# Antibody side chains at the surface of a DUF302 protein

The target was a bacterial DUF302 domain-containing protein. Its site comprised a helix and adjoining loop from Ala36 to Ala45, a stretch from Phe77 to Pro82, Arg90, and a patch from Met112 to Ile114.

Target sequence: MKQTLLQQKYPVFHLEIAKEETSCATVDDIIARLQARIDAEPNVAEIAVFDHYAHTSSFGGDIHPEILAAKNLVFCFGYKLPDPVMLSVRPRSIGVADLGTRFVISFLEAPMEIATTAMEGWCKEIADKVVAA

The binder was an antibody Fv, with residues numbered sequentially along each chain. Binder residues carry a VH or VL label, and unlabelled residues belong to the target.

Starting design: VH: EVQLVESGGGLVQPGGSLRLSCATSGYDINKYYIHWMRQAPGKGLEWVAGIAIKTDITSHNQRFMDRFTISVDKSTSTAYMQMNSLRAEDTAVYYCARQAKAGGGSGGGTIDVWGQGTLVTVSS VL: DIQMTQSPSSLSASVGDRVTITCRASQDIDDALNWYQQKPGKAPKLLIYYADDLQSGVPSRFSGSGSGTDYTLTISSLQPEDFATYYCQQNIIALTTFGQGTKVEIK

In silico complex, binder last:
Amino acid sequence: MKQTLLQQKYPVFHLEIAKEETSCATVDDIIARLQARIDAEPNVAEIAVFDHYAHTSSFGGDIHPEILAAKNLVFCFGYKLPDPVMLSVRPRSIGVADLGTRFVISFLEAPMEIATTAMEGWCKEIADKVVAA
Amino acid sequence: EVQLVESGGGLVQPGGSLRLSCATSGYDINKYYIHWMRQAPGKGLEWVAGIAIKTDITSHNQRFMDRFTISVDKSTSTAYMQMNSLRAEDTAVYYCARQAKAGGGSGGGTIDVWGQGTLVTVSS
Amino acid sequence: DIQMTQSPSSLSASVGDRVTITCRASQDIDDALNWYQQKPGKAPKLLIYYADDLQSGVPSRFSGSGSGTDYTLTISSLQPEDFATYYCQQNIIALTTFGQGTKVEIK
Repeated sequence: MKQTLLQQKYPVFHLEIAKEETSCATVDDIIARLQARIDAEPNVAEIAVFDHYAHTSSFGGDIHPEILAAKNLVFCFGYKLPDPVMLSVRPRSIGVADLGTRFVISFLEAPMEIATTAMEGWCKEIADKVVAA
Repeated sequence: EVQLVESGGGLVQPGGSLRLSCATSGYDINKYYIHWMRQAPGKGLEWVAGIAIKTDITSHNQRFMDRFTISVDKSTSTAYMQMNSLRAEDTAVYYCARQAKAGGGSGGGTIDVWGQGTLVTVSS
Repeated sequence: DIQMTQSPSSLSASVGDRVTITCRASQDIDDALNWYQQKPGKAPKLLIYYADDLQSGVPSRFSGSGSGTDYTLTISSLQPEDFATYYCQQNIIALTTFGQGTKVEIK
């Protein structure tokens, strides 16, 4: 995945996937694939799916014109909440947007390197079609 | 009573293959994960692979370079590990064990029940 | 991959001694650290999970502590049945790893 600094401060991972590079047709197809990966992890728990497009539309908020659908999958690693400040970095979220010809999948770098590595692996698997060179 | 019983170990020549079985009983396997571990003589425990039974999603230790693959037959409640291109350094006792999903009570999210192990010897 | 390093590799102790074994993870594992006991010819037995939670049926002389990358197993008063090899294990994700083990021998 591409690693960048959102607003020159916040390390993010993002991946653009052309629709011909994936068997997934919709944002919901991608969410279901990510949900299956989370369910396969004994110590990772799904919390919610947040429809950001519907949320922003509900009060007439501006949405970037290329975005046709947008959802966040919300989930958490680990078993404990050992410190109240951990709420600032938990739960985790993977954002999925449909831009017509392509999907964009993104997330903020997690404090635990292994959580970032796991999320990156799940996202990269969405590009499951080999495009002939 | 929850039980996992390994079988299929034995003597095999280098380059050979074996299929190990892990027969499970006394619990609902769809609520759990199964792992394979190994222990070479006089050495420590090493994780080989795991499978999420509900989804058939597998995780593999990259050290084994796809030589070992795991599967499950839900109708017989039996997990398998196919071992190919065996080497002398693969000589070990092989264990299967189960893991619960986190939040499942005491010991949840951990490997809590192990089989007795099956010995694989790779020798000329 | 997350590497788990135990210390010491072995120790000799007497019945009644306080024993400590340490485990270091190569990165933060958020208390996803478990301890196992193994006796010769037997499968491992879970003792401690989530760094400090005692498994059902395990004597209260066993305890775990630590956070982040550094964890400890303590046996407050060693008993004859506690002479065994002890392993730490991380399971923050399905790709789990074990420490190399610590053998506790009778002095």

All structures and binding changes were computed, and none was measured in the laboratory. Each trial modified the parent, the best design up to that point, and was compared with it.

## CDR-H3 at the Pro42 loop

Trial 1 changed VH alanine 102 to isoleucine, and predicted affinity rose. The CDR-H3 residue kept its backbone hydrogen bond to Pro42 and its contacts with Asn43 and Tyr79, and now also rested against Pro42. The larger branched side chain probably buried more nonpolar surface. VL Asp53 also gained a salt bridge to Lys80. This design became the parent.

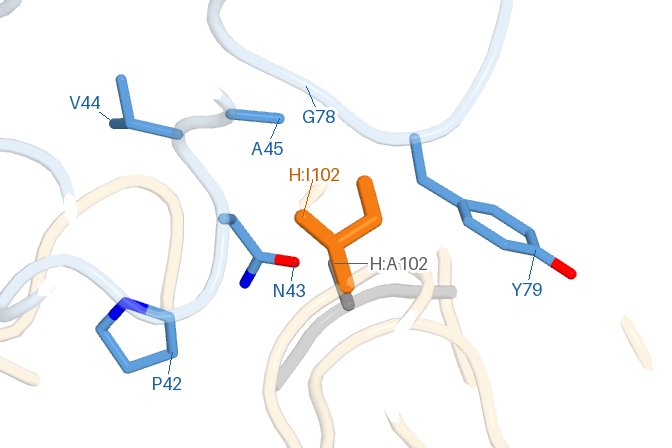
VH alanine 102 to isoleucine near Pro42, Asn43 and Tyr79, with the old side chain gray, the new one orange and target residues blue. Each close-up shows one of several predicted models, with close polar atoms joined by dashes; the text counts only contacts that most of the models share.

## CDR-L1 and CDR-L3

Trial 2 combined VL aspartate 30 to asparagine with VL alanine 94 to glycine. Predicted affinity fell, and the parent was kept. In CDR-L1, a salt bridge to Arg90 became a neutral hydrogen bond, a plausible cost. In CDR-L3, glycine preserved the backbone hydrogen bond to Glu41 but may have loosened the loop.

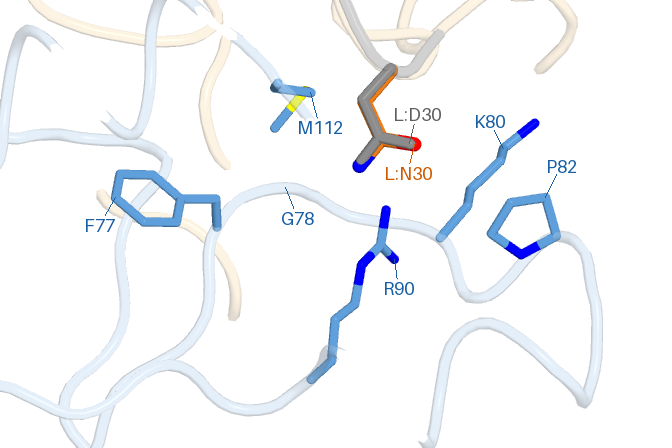
VL aspartate 30 to asparagine beside Arg90 and Met112.

Changing VL asparagine 91 to serine and VL isoleucine 93 to arginine in trial 3 lowered predicted affinity, so neither was retained. Serine maintained the backbone hydrogen bond to Asn43. Arginine still touched Ile114, reached Ala118 and formed a salt bridge with Glu41, but it also approached Arg37. Repulsion between the positive charges may have outweighed the new pairing.

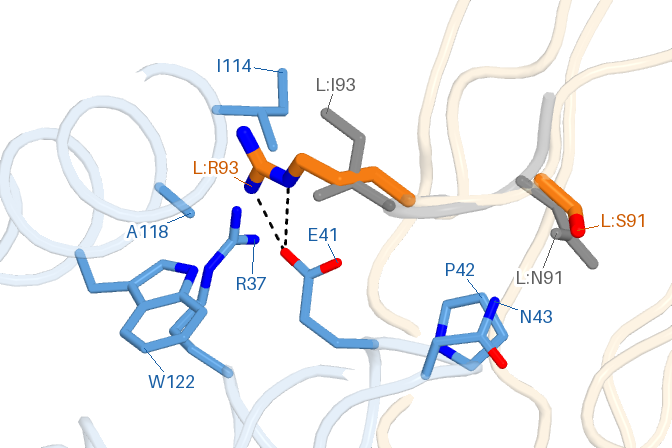
VL isoleucine 93 to arginine and VL asparagine 91 to serine among Arg37, Glu41, Asn43 and Ile114.

## The Ala40 helix and the Tyr79 loop

In trial 4, VH tyrosine 33 to phenylalanine and VH threonine 55 to valine together raised predicted affinity. The CDR-H1 ring lost its hydrogen bond to the Asp39 backbone but stayed against Ala40, Glu41 and Pro42. In CDR-H2, valine settled against Ala36, Asp39 and Ala40, which threonine had only grazed, and VH Lys54 regained its starting salt bridge to Asp39. Each change removed a hydroxyl, which may suit this alanine-rich face. Both were carried forward.

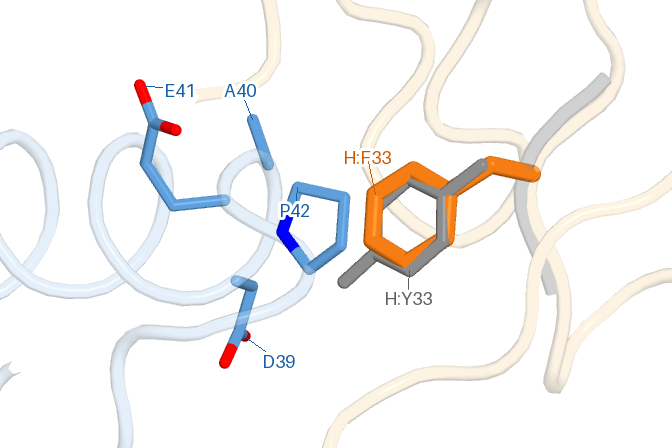
VH tyrosine 33 to phenylalanine beside Asp39, Ala40, Glu41 and Pro42.

Trial 5 paired VH isoleucine 57 to aspartate with VL tyrosine 50 to threonine. Predicted affinity fell sharply, and the parent stood. Aspartate gained a salt bridge to Arg37 but gave up isoleucine's nonpolar contacts with Ala36 and Arg37. In CDR-L2, threonine lost the hydrogen bond to the Tyr79 backbone and the packing against Asn43, Gly78 and Lys80. Either loss of buried surface could have contributed.

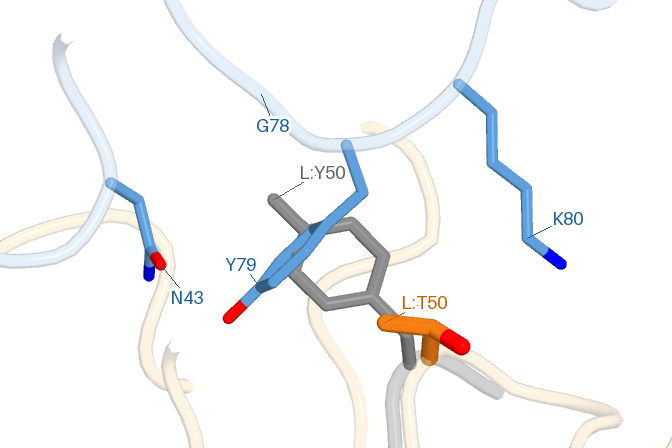
VL tyrosine 50 to threonine near Asn43, Gly78, Tyr79 and Lys80.

Trial 6 introduced VH glycine 108 to proline and VL aspartate 31 to phenylalanine, and predicted affinity rose. Proline lay against Tyr79, which glycine had hardly reached, and may have stiffened the glycine-rich CDR-H3. Phenylalanine met Lys80 and Pro82, where aspartate had made no lasting contact. VH Ile102 also reached Val44, and VL Ala94 reached Pro42. The added nonpolar contact probably helped, although the two changes were not separated. This design became the parent.

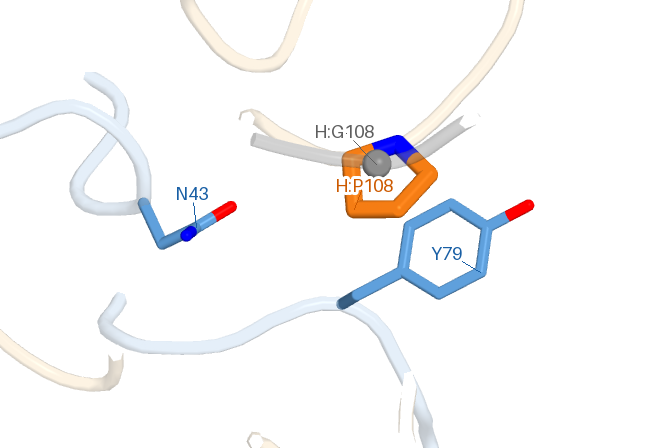
VH glycine 108 to proline near Asn43 and Tyr79.

With VH isoleucine 102 to aspartate and VL isoleucine 29 to proline in trial 7, predicted affinity fell steeply. Aspartate lost all of isoleucine's contacts, including the backbone hydrogen bond to Pro42, and VH Gly109 lost its bond to Asn43. A charge is probably costly in this largely nonpolar niche. Proline may also have distorted CDR-L1, since both it and VL Asp28 lost touch with Met112. The pair was discarded.

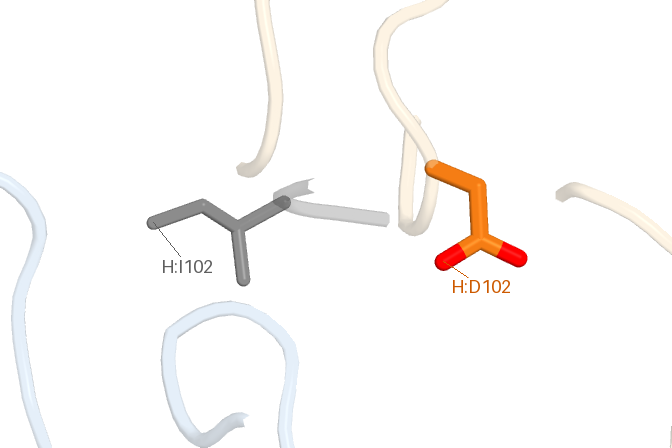
VH isoleucine 102 to aspartate, with the old binder laid onto the new pose and no target residue close enough to be drawn.

Trial 8 made VL phenylalanine 31 to tyrosine and VL aspartate 52 to asparagine. Predicted affinity was essentially unchanged, and the parent remained. Tyrosine covered Lys80 and Pro82 as phenylalanine had, while the salt bridge from VL position 52 to Lys80 became a hydrogen bond. The neighbouring VL Asp53 still paired with Lys80, perhaps making the other charge dispensable.

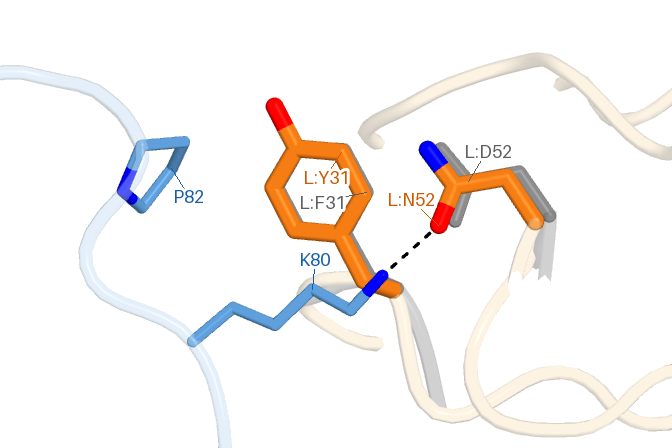
VL phenylalanine 31 to tyrosine and VL aspartate 52 to asparagine beside Lys80 and Pro82.

## CDR-H1, CDR-H2 and CDR-L2

In trial 9, VH phenylalanine 33 to tyrosine and VL tyrosine 50 to valine lowered predicted affinity, and neither was kept. The restored VH tyrosine bonded to the Asp39 backbone again but lost contact with Glu41. Valine lost Gly78 and the hydrogen bonds to Tyr79 and Lys80. Elsewhere, VH Ile102 slipped from Pro42 and Val44, and the VL Asp53 salt bridge disappeared. As in trial 5, losing the ring at VL position 50 was a possible cause, but it was not isolated.

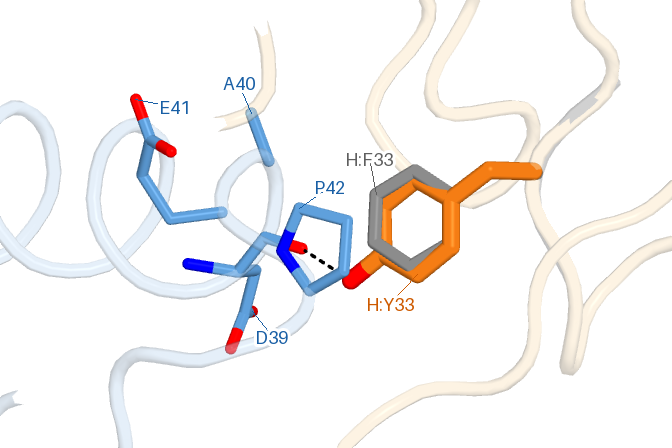
VH phenylalanine 33 to tyrosine beside Asp39, Ala40, Glu41 and Pro42.

Trial 10, VH alanine 52 to methionine, left predicted affinity about level and was not adopted. Both residues touched only Ala40, so the longer side chain apparently found little more to cover.

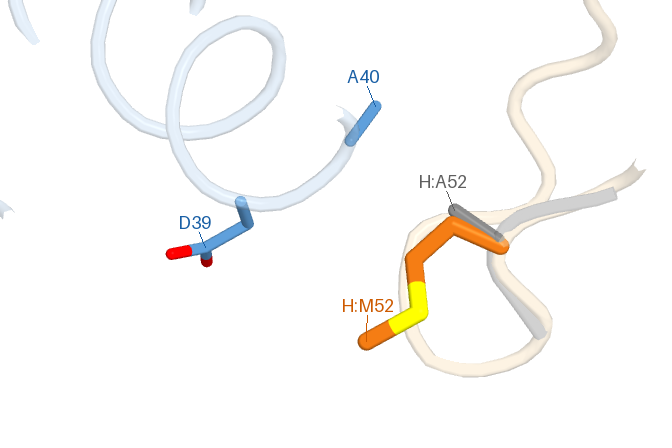
VH alanine 52 to methionine near Asp39 and Ala40.

Trial 11 changed VL tyrosine 50 to phenylalanine, with little effect on predicted affinity and no change of parent. The ring stayed against Gly78 and Tyr79 and touched Asn43, but lost its contact with Lys80 and its hydrogen bonds. Set beside the threonine and valine variants, this suggested that the ring mattered more than the hydroxyl.

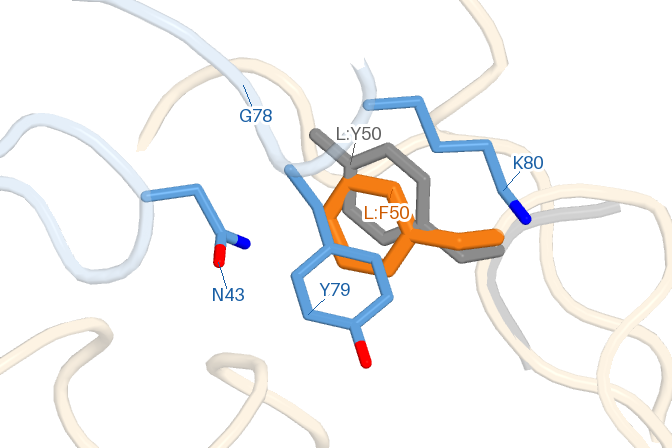
VL tyrosine 50 to phenylalanine among Asn43, Gly78, Tyr79 and Lys80.

## CDR-H3 and the neighbouring VL loops

Trial 12 combined VH isoleucine 102 to leucine with VH glycine 109 to tyrosine. Predicted affinity fell, and the parent was retained. Leucine kept the backbone hydrogen bond but no longer nestled against Pro42 or Val44. Tyrosine reached Tyr79 but lost glycine's backbone bond to Asn43. VH Gln99 and VH Lys101 lost their packing against Pro42, and VH Pro108 left Tyr79, suggesting that the loop had shifted.

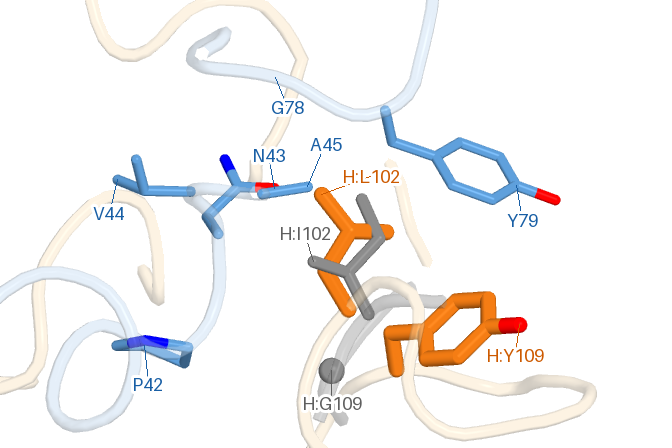
VH isoleucine 102 to leucine and VH glycine 109 to tyrosine around Pro42, Asn43, Val44 and Tyr79.

After VH glycine 107 to phenylalanine and VL phenylalanine 31 to tryptophan in trial 13, predicted affinity declined, and both were dropped. The new phenylalanine leaned on Tyr79, which glycine had only brushed, and tryptophan kept the contacts with Lys80 and Pro82. However, VH Ile102 lost Val44, and VL Tyr50 traded its hydrogen bond to Tyr79 for one to Asn43. Crowding was possible, but the contacts gave no clear explanation.

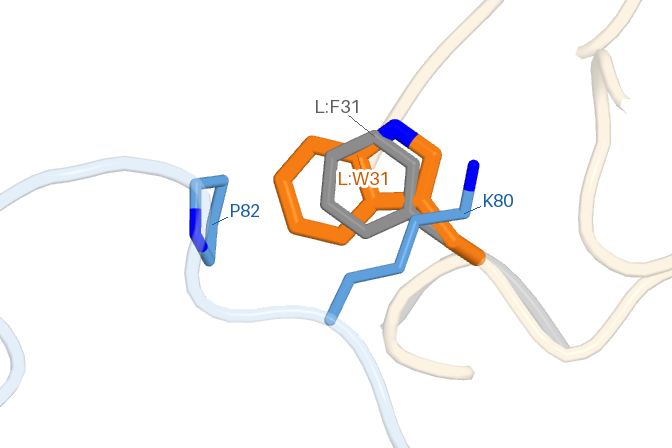
VL phenylalanine 31 to tryptophan beside Lys80 and Pro82.

Trial 14 made VH lysine 101 to valine and VH glycine 109 to threonine, and predicted affinity fell. Lysine had donated hydrogen bonds to the backbone of Ile38, Glu41 and Val44, where the helix ends, whereas valine only touched Pro42. Threonine bonded to Asn43 in place of glycine's backbone, but VH Pro108 again left Tyr79. Either the lost lysine bonds or a disturbed loop could account for the fall. The parent stood.

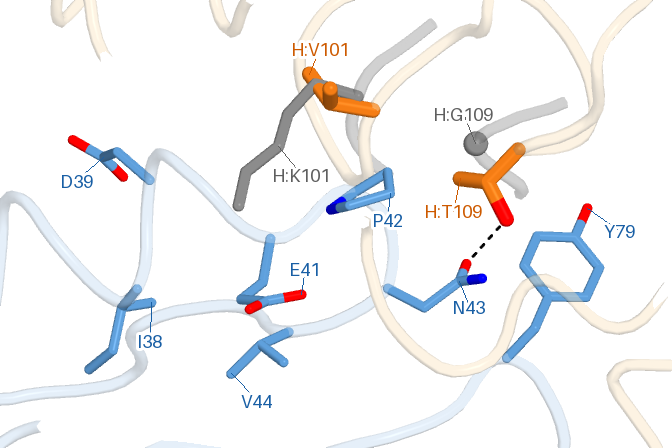
VH lysine 101 to valine and VH glycine 109 to threonine near Ile38, Glu41, Asn43 and Val44.

In trial 15, VL alanine 94 to isoleucine left predicted affinity much the same and was not adopted. The backbone hydrogen bond to Glu41 and the contact with Pro42 persisted. Extra packing against Glu41 brought no evident benefit.

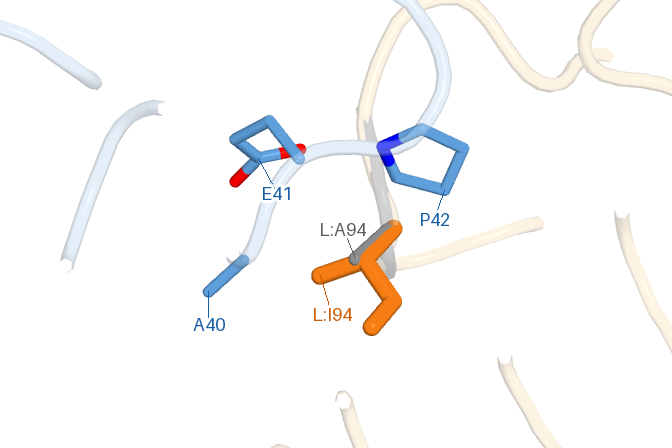
VL alanine 94 to isoleucine near Ala40, Glu41 and Pro42.

## The resulting interface

The best design came from trial 6 and carried VH Phe33, VH Val55, VH Ile102, VH Pro108 and VL Phe31. Its predicted affinity was far above that of the starting design, and its interface was modelled with confidence.

Final design: VH: EVQLVESGGGLVQPGGSLRLSCATSGYDINKYFIHWMRQAPGKGLEWVAGIAIKVDITSHNQRFMDRFTISVDKSTSTAYMQMNSLRAEDTAVYYCARQAKIGGGSGPGTIDVWGQGTLVTVSS VL: DIQMTQSPSSLSASVGDRVTITCRASQDIDFALNWYQQKPGKAPKLLIYYADDLQSGVPSRFSGSGSGTDYTLTISSLQPEDFATYYCQQNIIALTTFGQGTKVEIK

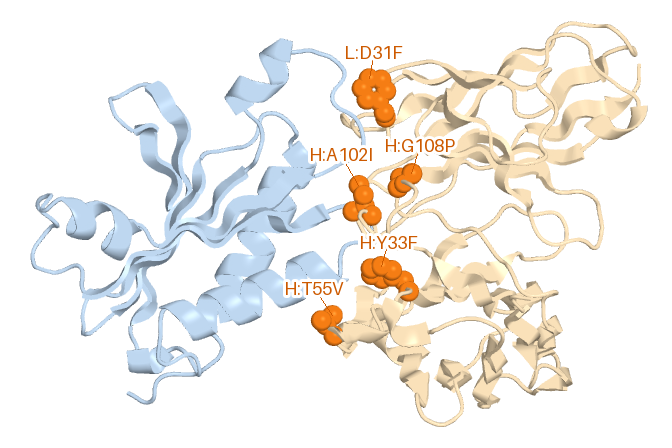
The whole final complex, with the target pale blue, the binder pale orange and side chains that differ from the start as orange spheres.

The predictions favored nonpolar coverage around preserved backbone hydrogen bonds, although most evidence came from paired changes. Isoleucine at VH position 102, between Pro42 and Tyr79, was the only gain traced to a single change. Nearby, the favored arrangement had VH Lys101 bonding to the helix end, VH Pro108 against Tyr79, and glycine at VH positions 107 and 109. The Ala40 face suited VH Phe33, VH Val55 and VH Ile57. The Tyr79 to Pro82 loop suited phenylalanine or tyrosine at VL positions 31 and 50, while VL Asp30 complemented Arg90 and VL Ile93 covered Ile114.

The predictions argued against charges at VH positions 57 and 102 or VL position 93, against small side chains at VL position 50, and against bulky rings in the glycine stretch of CDR-H3. On this target, a new salt bridge or a larger side chain did not by itself ensure higher predicted affinity.